Side-chain swaps in a minibinder for an HxlR family regulator

The target is an HxlR family transcriptional regulator from Parvularculaceae, possibly just one domain of the protein.

Target sequence: MATNPPKQSRIPVTECNLAKAFDQIGDRWSLLILRSAFYGLRRFGDIQQELGIPRTVLSNRLKKFVEHDIMVTRNYREPGQRPRPEYFLTQKGADLAVSLIALNQWGDKWLGKGQAPLEFLDRETNKPVVASLAADPATAIPMSQIKRRINI

The binder is a helical minibinder of 70 residues, starting from: EEEISKEIKDLFTAVANIYALLSEDKSAEEFFNELAKLYLKARKESGGKLDSMEIFFEAYDLFEEELEKQ

A model of the two together, with the target as the first chain:
Amino acid sequence: MATNPPKQSRIPVTECNLAKAFDQIGDRWSLLILRSAFYGLRRFGDIQQELGIPRTVLSNRLKKFVEHDIMVTRNYREPGQRPRPEYFLTQKGADLAVSLIALNQWGDKWLGKGQAPLEFLDRETNKPVVASLAADPATAIPMSQIKRRINI
Amino acid sequence: EEEISKEIKDLFTAVANIYALLSEDKSAEEFFNELAKLYLKARKESGGKLDSMEIFFEAYDLFEEELEKQ
């Protein structure tokens, strides 16, 4: 069997920022809740209905997002109703958009069949874009210039 | 008097980018500018009685109302 790479060629898990990110968002329900937020859903009931997520799990994950400054929360009240919680992405939370797009496009490549259900386009050219590494940040298309196309 | 804190501007940016992603015809800059305008209006109307987060949420409520009229 091949030997493992030298220990010094890897950083410890406790120093790995990817691992730290997983601690905050690295479960299925957390990622799906973030997806719902990027679709513009902010109300507890709407997210619950979209995902079919158990109420206690949703409450726990949203509480963690607020504790980690991924979201802020307030109560809102529709006329004649009790106050209900709403959740808004902070900049920290919103910065996950590119990561979720990258994961979505990985899913398109390996798990999809035919045309991608959701494409991301350059708003001005209407051409598809991909999440990729850029050597020069100035060449990257900012999220503010992205729109989406639903193909289903 | 004329400045909106970085914390609040960051929230505007997060909201604006989401709505731009969902919109066929409006840019994130347009959504940001509308939110900023509504924030300043709500701040003025608050008479110093609301903190910046309360004013942000008031501005967001006004923003959502305007979008529903469109």

The target's site spans helices (including F38, Y39 and Q91), strands (V72, R74, F88, L89, F120 and I146 to R148) and loops (R42, T90, R123, M143 and S144). All structures and binding changes here are computed, and none is measured. Each variant is compared with the baseline, the best design up to that point. Swaps always name binder residues.

Would you expect N17H with A20D to help the binder engage the target? Result: No, they are predicted to hinder it greatly. In the baseline's first helix, N17 rests against target S144 and the backbone of A20 hydrogen-bonds to target R123. The variant has no reliable pose, and either swap could be responsible.

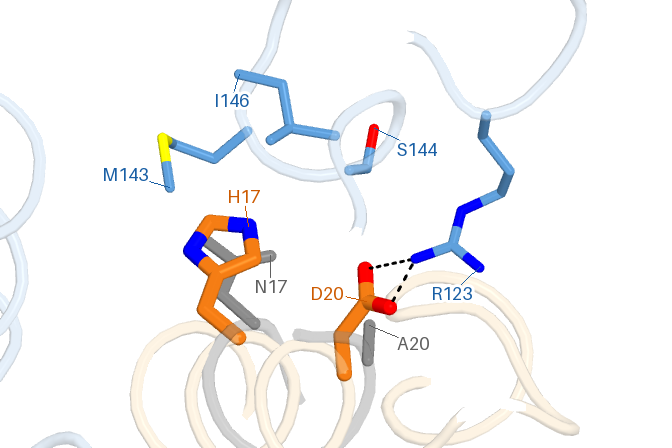
A20D and N17H near target R123, M143, S144 and I146, with old side chains gray, new ones orange and target residues blue. The close-ups each come from a single predicted structure, whose polar contacts are dashed; the text counts only contacts that most of the models share.

Does T13R push affinity up or down? Result: Neither, the model suggests. Threonine and arginine alike only graze target Q91 from the first helix, so the added charge seems to find no partner.

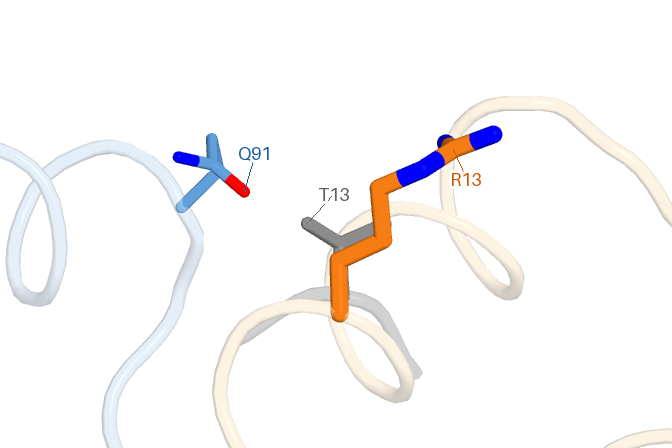
T13R beside target Q91.

Should T13Q with L22N go into affinity maturation? Result: Yes, the pair is predicted to boost binding, and it becomes the baseline. Q13 remains peripheral. Where L22 lay against target Y39, N22 hydrogen-bonds to that residue's backbone and to target R148. Binder L21 also gains a backbone hydrogen bond with R148, and binder F56 meets target F88. The amide's new bonds are the likelier cause, though neither swap is tested alone.

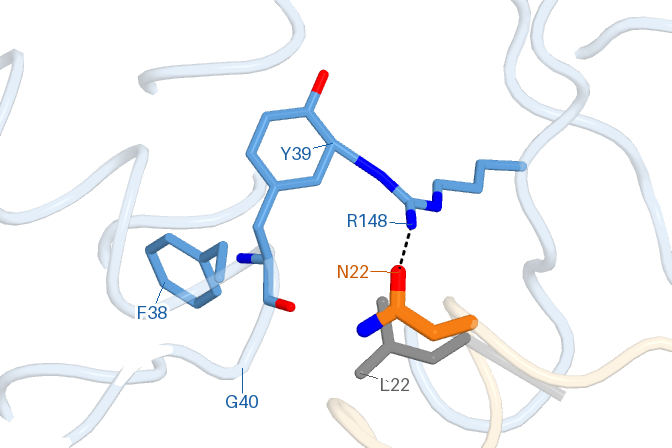
L22N with target F38, Y39, G40 and R148.

Does binding rise after Y19D? Result: Yes, predicted binding rises, and D19 joins the baseline. This first-helix position trades a hydrogen bond to target R42 for a salt bridge. Charge pairing here apparently outweighs the losses: binder E64's own bridge to R42, and the contacts of binder D10 and L21 against target Q91 and R148, respectively.

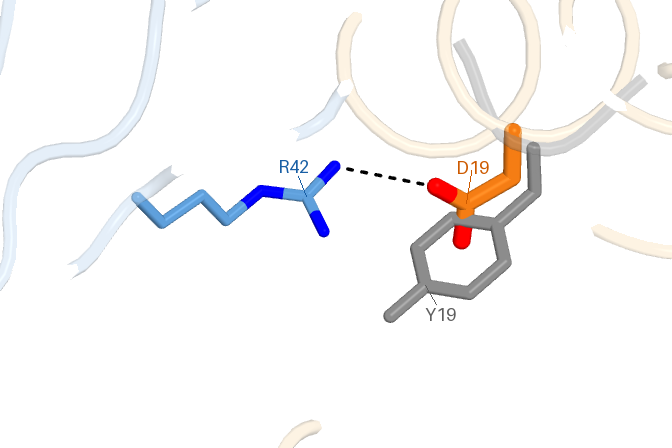
Y19D beside target R42.

How would N17I change engagement? Result: Computed engagement is about unchanged, so the baseline stays. Isoleucine keeps the contact with target S144 and reaches target M143, but the extra nonpolar contact brings no evident benefit.

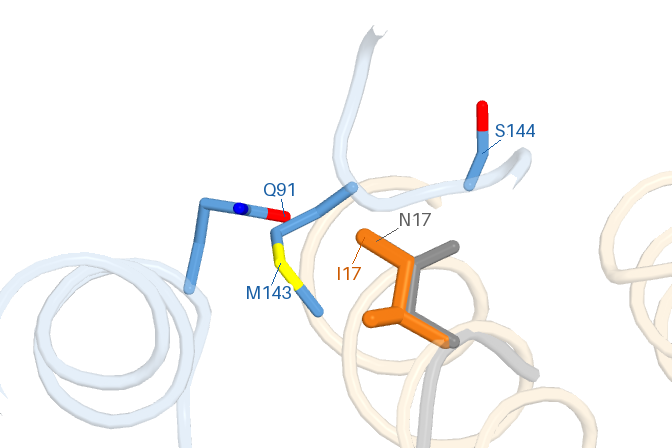
N17I with target Q91, M143 and S144.

Can A20R with E24Y be regarded as beneficial? Result: No, the pair is predicted to be highly detrimental. Baseline A20 and loop residue E24 both make backbone hydrogen bonds to target R123, and E24 forms a salt bridge with target K147. The variant cannot be placed reliably. Crowding at position 20 and the lost acid are both plausible causes.

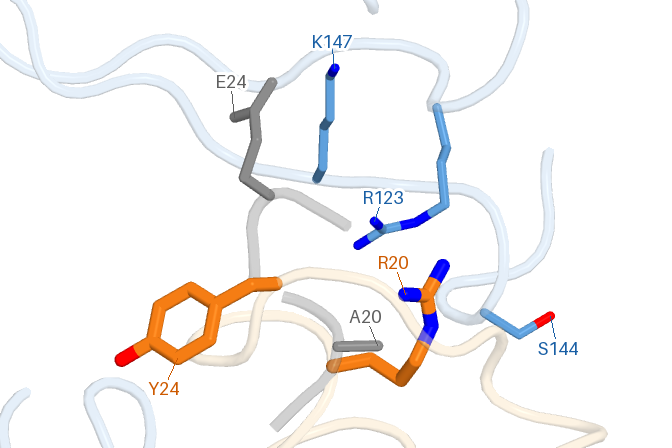
A20R and E24Y near target R123, S144 and K147.

Would you expect I18V with D25L to help? Result: No, they should hinder engagement, according to the model. In the first helix, I18 touches target F38 and L89, while the shorter valine keeps only F38. Loop position 25 skims target R123 either way. Binder N22 and F56 also lose packing, and the blame cannot be assigned from this pair alone.

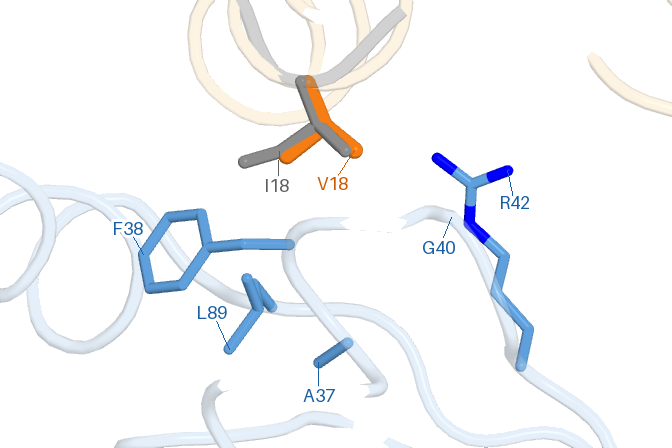
I18V with target A37, F38, G40, R42 and L89.

Which way does L11Q move affinity? Result: Down, by prediction. The first-helix leucine sits against target T90, whereas glutamine hydrogen-bonds to the backbone of target L89. Meanwhile binder N22 loses its bond to target Y39, and binder F56 leaves target F88. A new hydrogen bond evidently need not repay lost nonpolar packing.

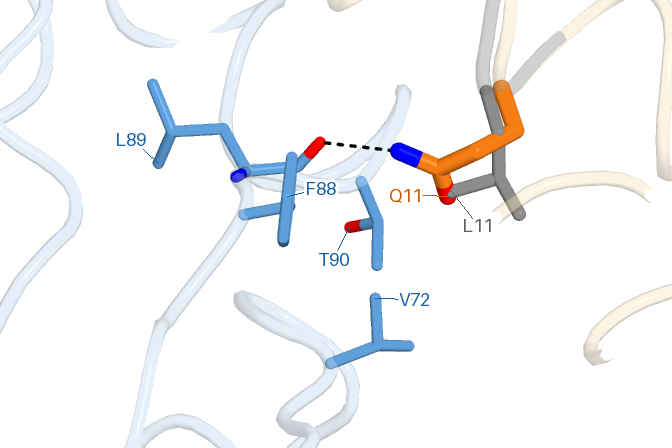
L11Q with target V72, F88, L89 and T90.

Should L21I, E24Q and S27D be carried forward together? Result: No, they are predicted to undermine binding severely. L21 nestles against target F120, I146 and K147. Isoleucine keeps the backbone bond to target R148 but lies against M143 instead. Q24 loses the salt bridge to K147 and the backbone bond to R123, while loop position 27 stays marginal. Altered shape and lost charge may both matter.

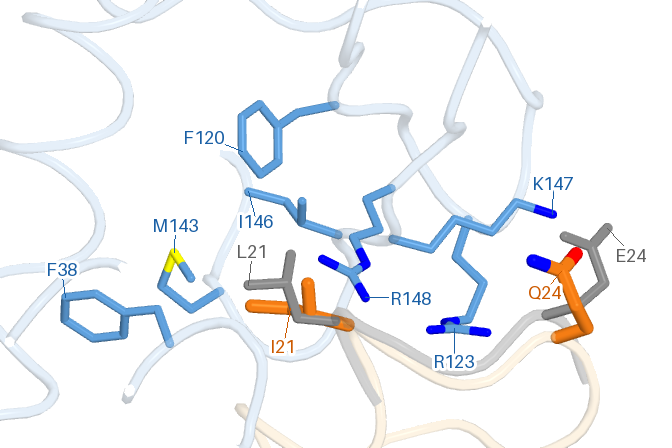
L21I and E24Q with target F38, F120, R123, M143, I146, K147 and R148.

Does binding rise after A28R? Result: No, predicted binding falls sharply. Both residues touch target S144 from the second helix, though binder N17 loses its hold on that serine. The contacts explain little, but a long cation may fit poorly so near the target.

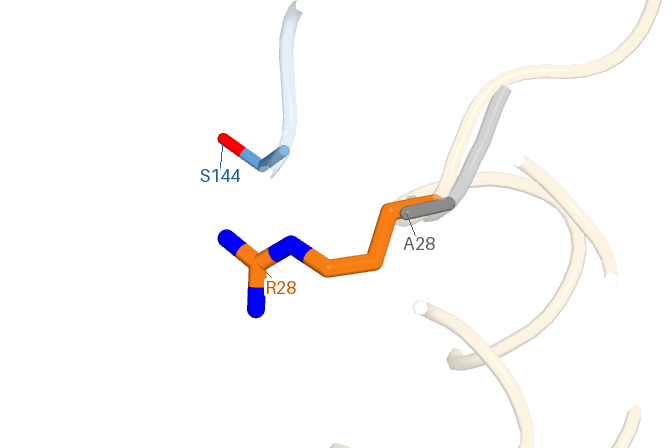
A28R beside target S144.

How would A20V change engagement? Result: It greatly weakens computed engagement, leaving no dependable pose. Valine could in principle make the same backbone bond to target R123, so its bulk or branching is the probable trouble. That fits the results with aspartate and arginine, both also larger than alanine.

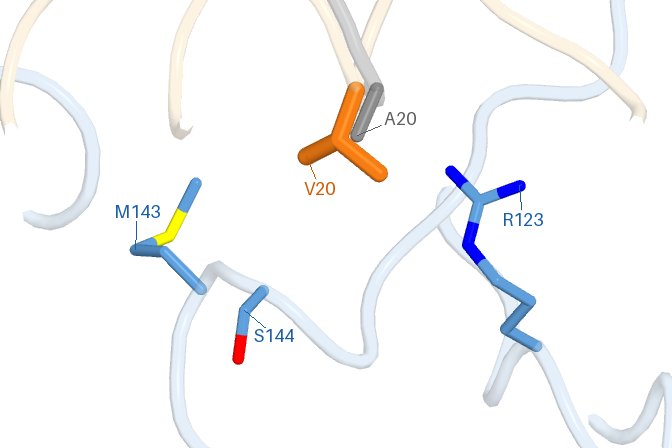
A20V near target R123, M143 and S144.

Can I18V with I55T be regarded as beneficial? Result: No, the pair looks inconsequential in the model. V18 again keeps target F38 and gives up L89, while position 55, in the third helix, has no lasting target contact. Valine thus seems tolerable, which casts suspicion on D25L in the earlier pairing.

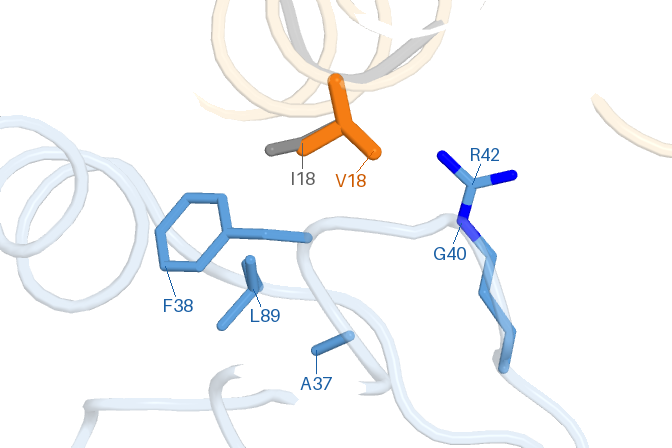
I18V with target A37, F38, G40, R42 and L89.

Would you expect N17I, I18V and E64R together to help? Result: Yes, they are predicted to help, and all three enter the baseline. I17 only brushes target M143 and S144, and V18 retains target F38. In the third helix, R64 replaces a glutamate that hardly reached target R42, putting like charges close together. Binder D10 and A14 gain contact with target Q91 and T90, but they also do so with N17I alone, which brings no improvement. The contacts do not explain this gain, and no single swap can claim it.

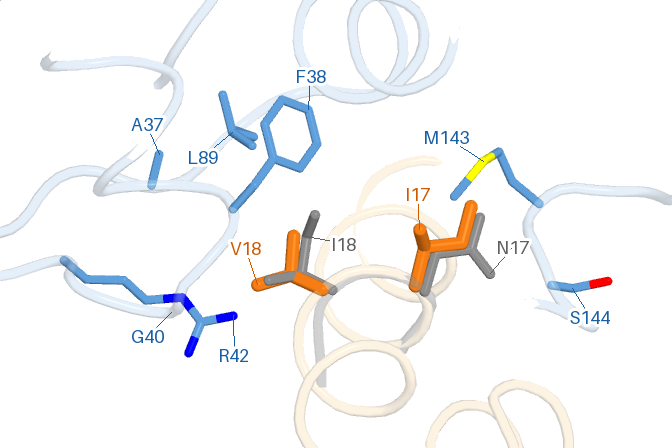
I18V and N17I with target A37, F38, G40, R42, L89, M143 and S144.

Does L11F with S27I push affinity up or down? Result: Far down, the model predicts, with no trustworthy pose. Baseline L11 leans on target T90, while S27 scarcely meets target R123. Together with L11Q, this hints that position 11 suits leucine's size and nonpolar character, although S27I may contribute.

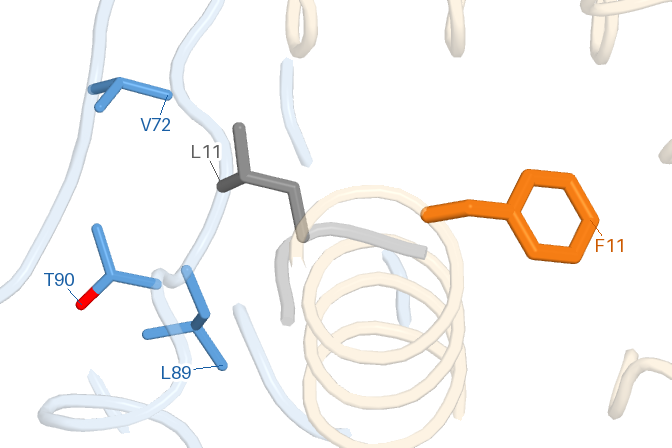
L11F, with the variant laid onto the earlier design's pose, near target V72, L89 and T90.

Should F31Y go into affinity maturation? Result: It is optional, since predicted binding hardly moves, and the baseline keeps F31. Neither ring makes steady target contact from this second-helix position.

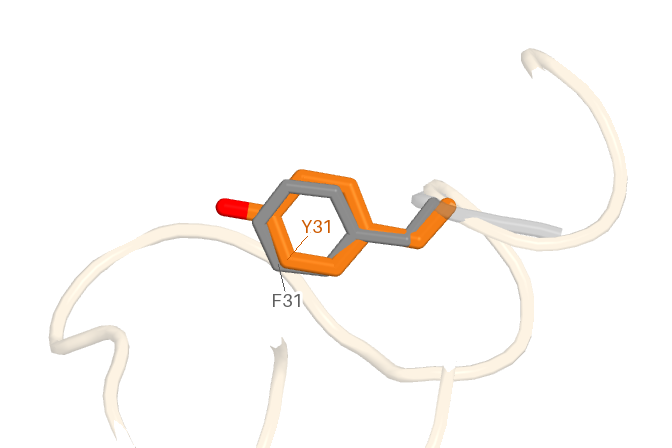
F31Y, with no target residue close enough to draw.

Does binding rise after E24I, F57V and D61Y? Result: No, predicted binding drops steeply and the pose becomes uncertain. The swaps remove E24's salt bridge to target K147 and, in the third helix, D61's bridge to target R74 and the F57 ring lying against R74 and F88. Any of these losses could be decisive.

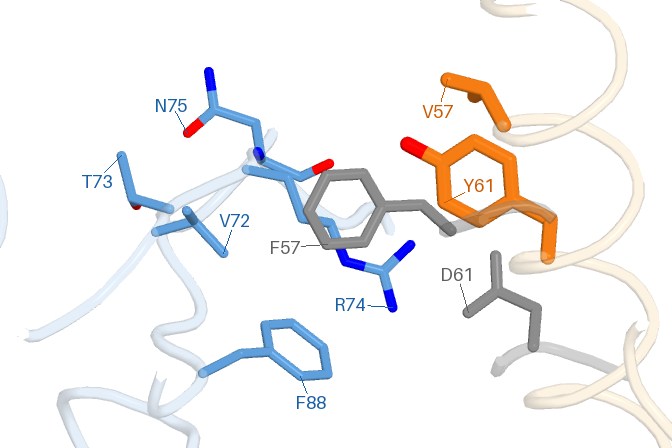
F57V and D61Y, with the variant laid onto the earlier design's pose, near target V72, T73, R74, N75 and F88.

How would D10S change engagement? Result: Computed engagement stays about level, and D10 is kept. Serine makes only glancing contact with target Q91, where the first-helix aspartate packed, so that contact seems dispensable.

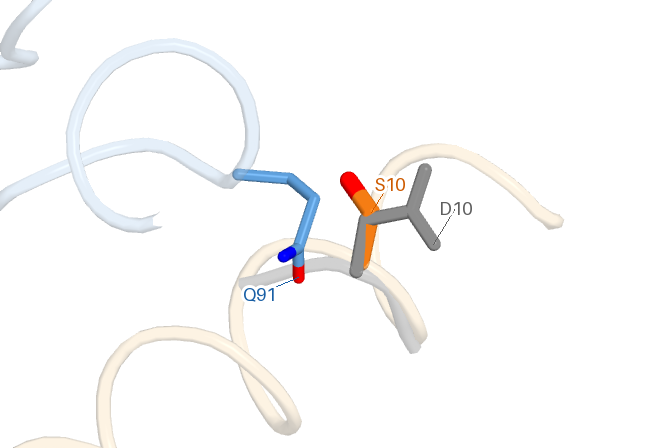
D10S beside target Q91.

Can M53L be regarded as beneficial? Result: No, it is predicted to be inconsequential. The third-helix methionine just reaches target V72 and leucine does not, so there is apparently little to lose.

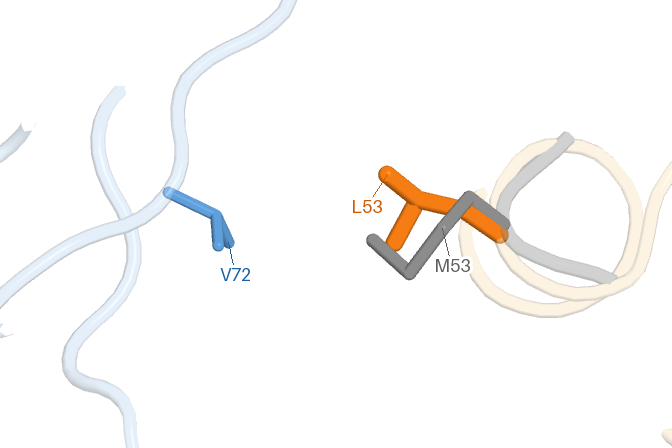
M53L near target V72.

The best design carries T13Q, N17I, I18V, Y19D, L22N and E64R. It is predicted to bind far better than the start, with a confidently modelled interface.

Final sequence: EEEISKEIKDLFQAVAIVDALNSEDKSAEEFFNELAKLYLKARKESGGKLDSMEIFFEAYDLFREELEKQ

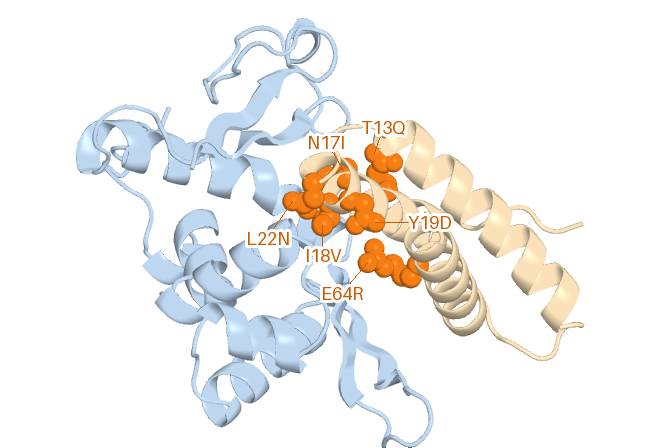
The final complex, with the target pale blue, the binder pale orange and the side chains that differ from the start as orange spheres.

What does this target want? The predictions favor an acid at binder position 19 facing target R42, and alanine at binder positions 20 and 28, near target R123 and S144. They favor leucine at 11 against target T90. With less certainty, because these positions change only alongside others, they favor leucine at 21 against target I146 and K147, asparagine at 22 bonding to R148 and the backbone around F38 and Y39, an aromatic ring at 57 against F88, and acids at 24 and 61 for K147 and R74. Binder Y60 also meets R42 and F88 but is untested.

Binder positions 10, 13, 31 and 53 tolerate the swaps tried, and R64 is no evidence that like charges help. The predictions argue against added bulk at 20 or 28, a polar replacement at 11, and combinations that remove the acid at 24.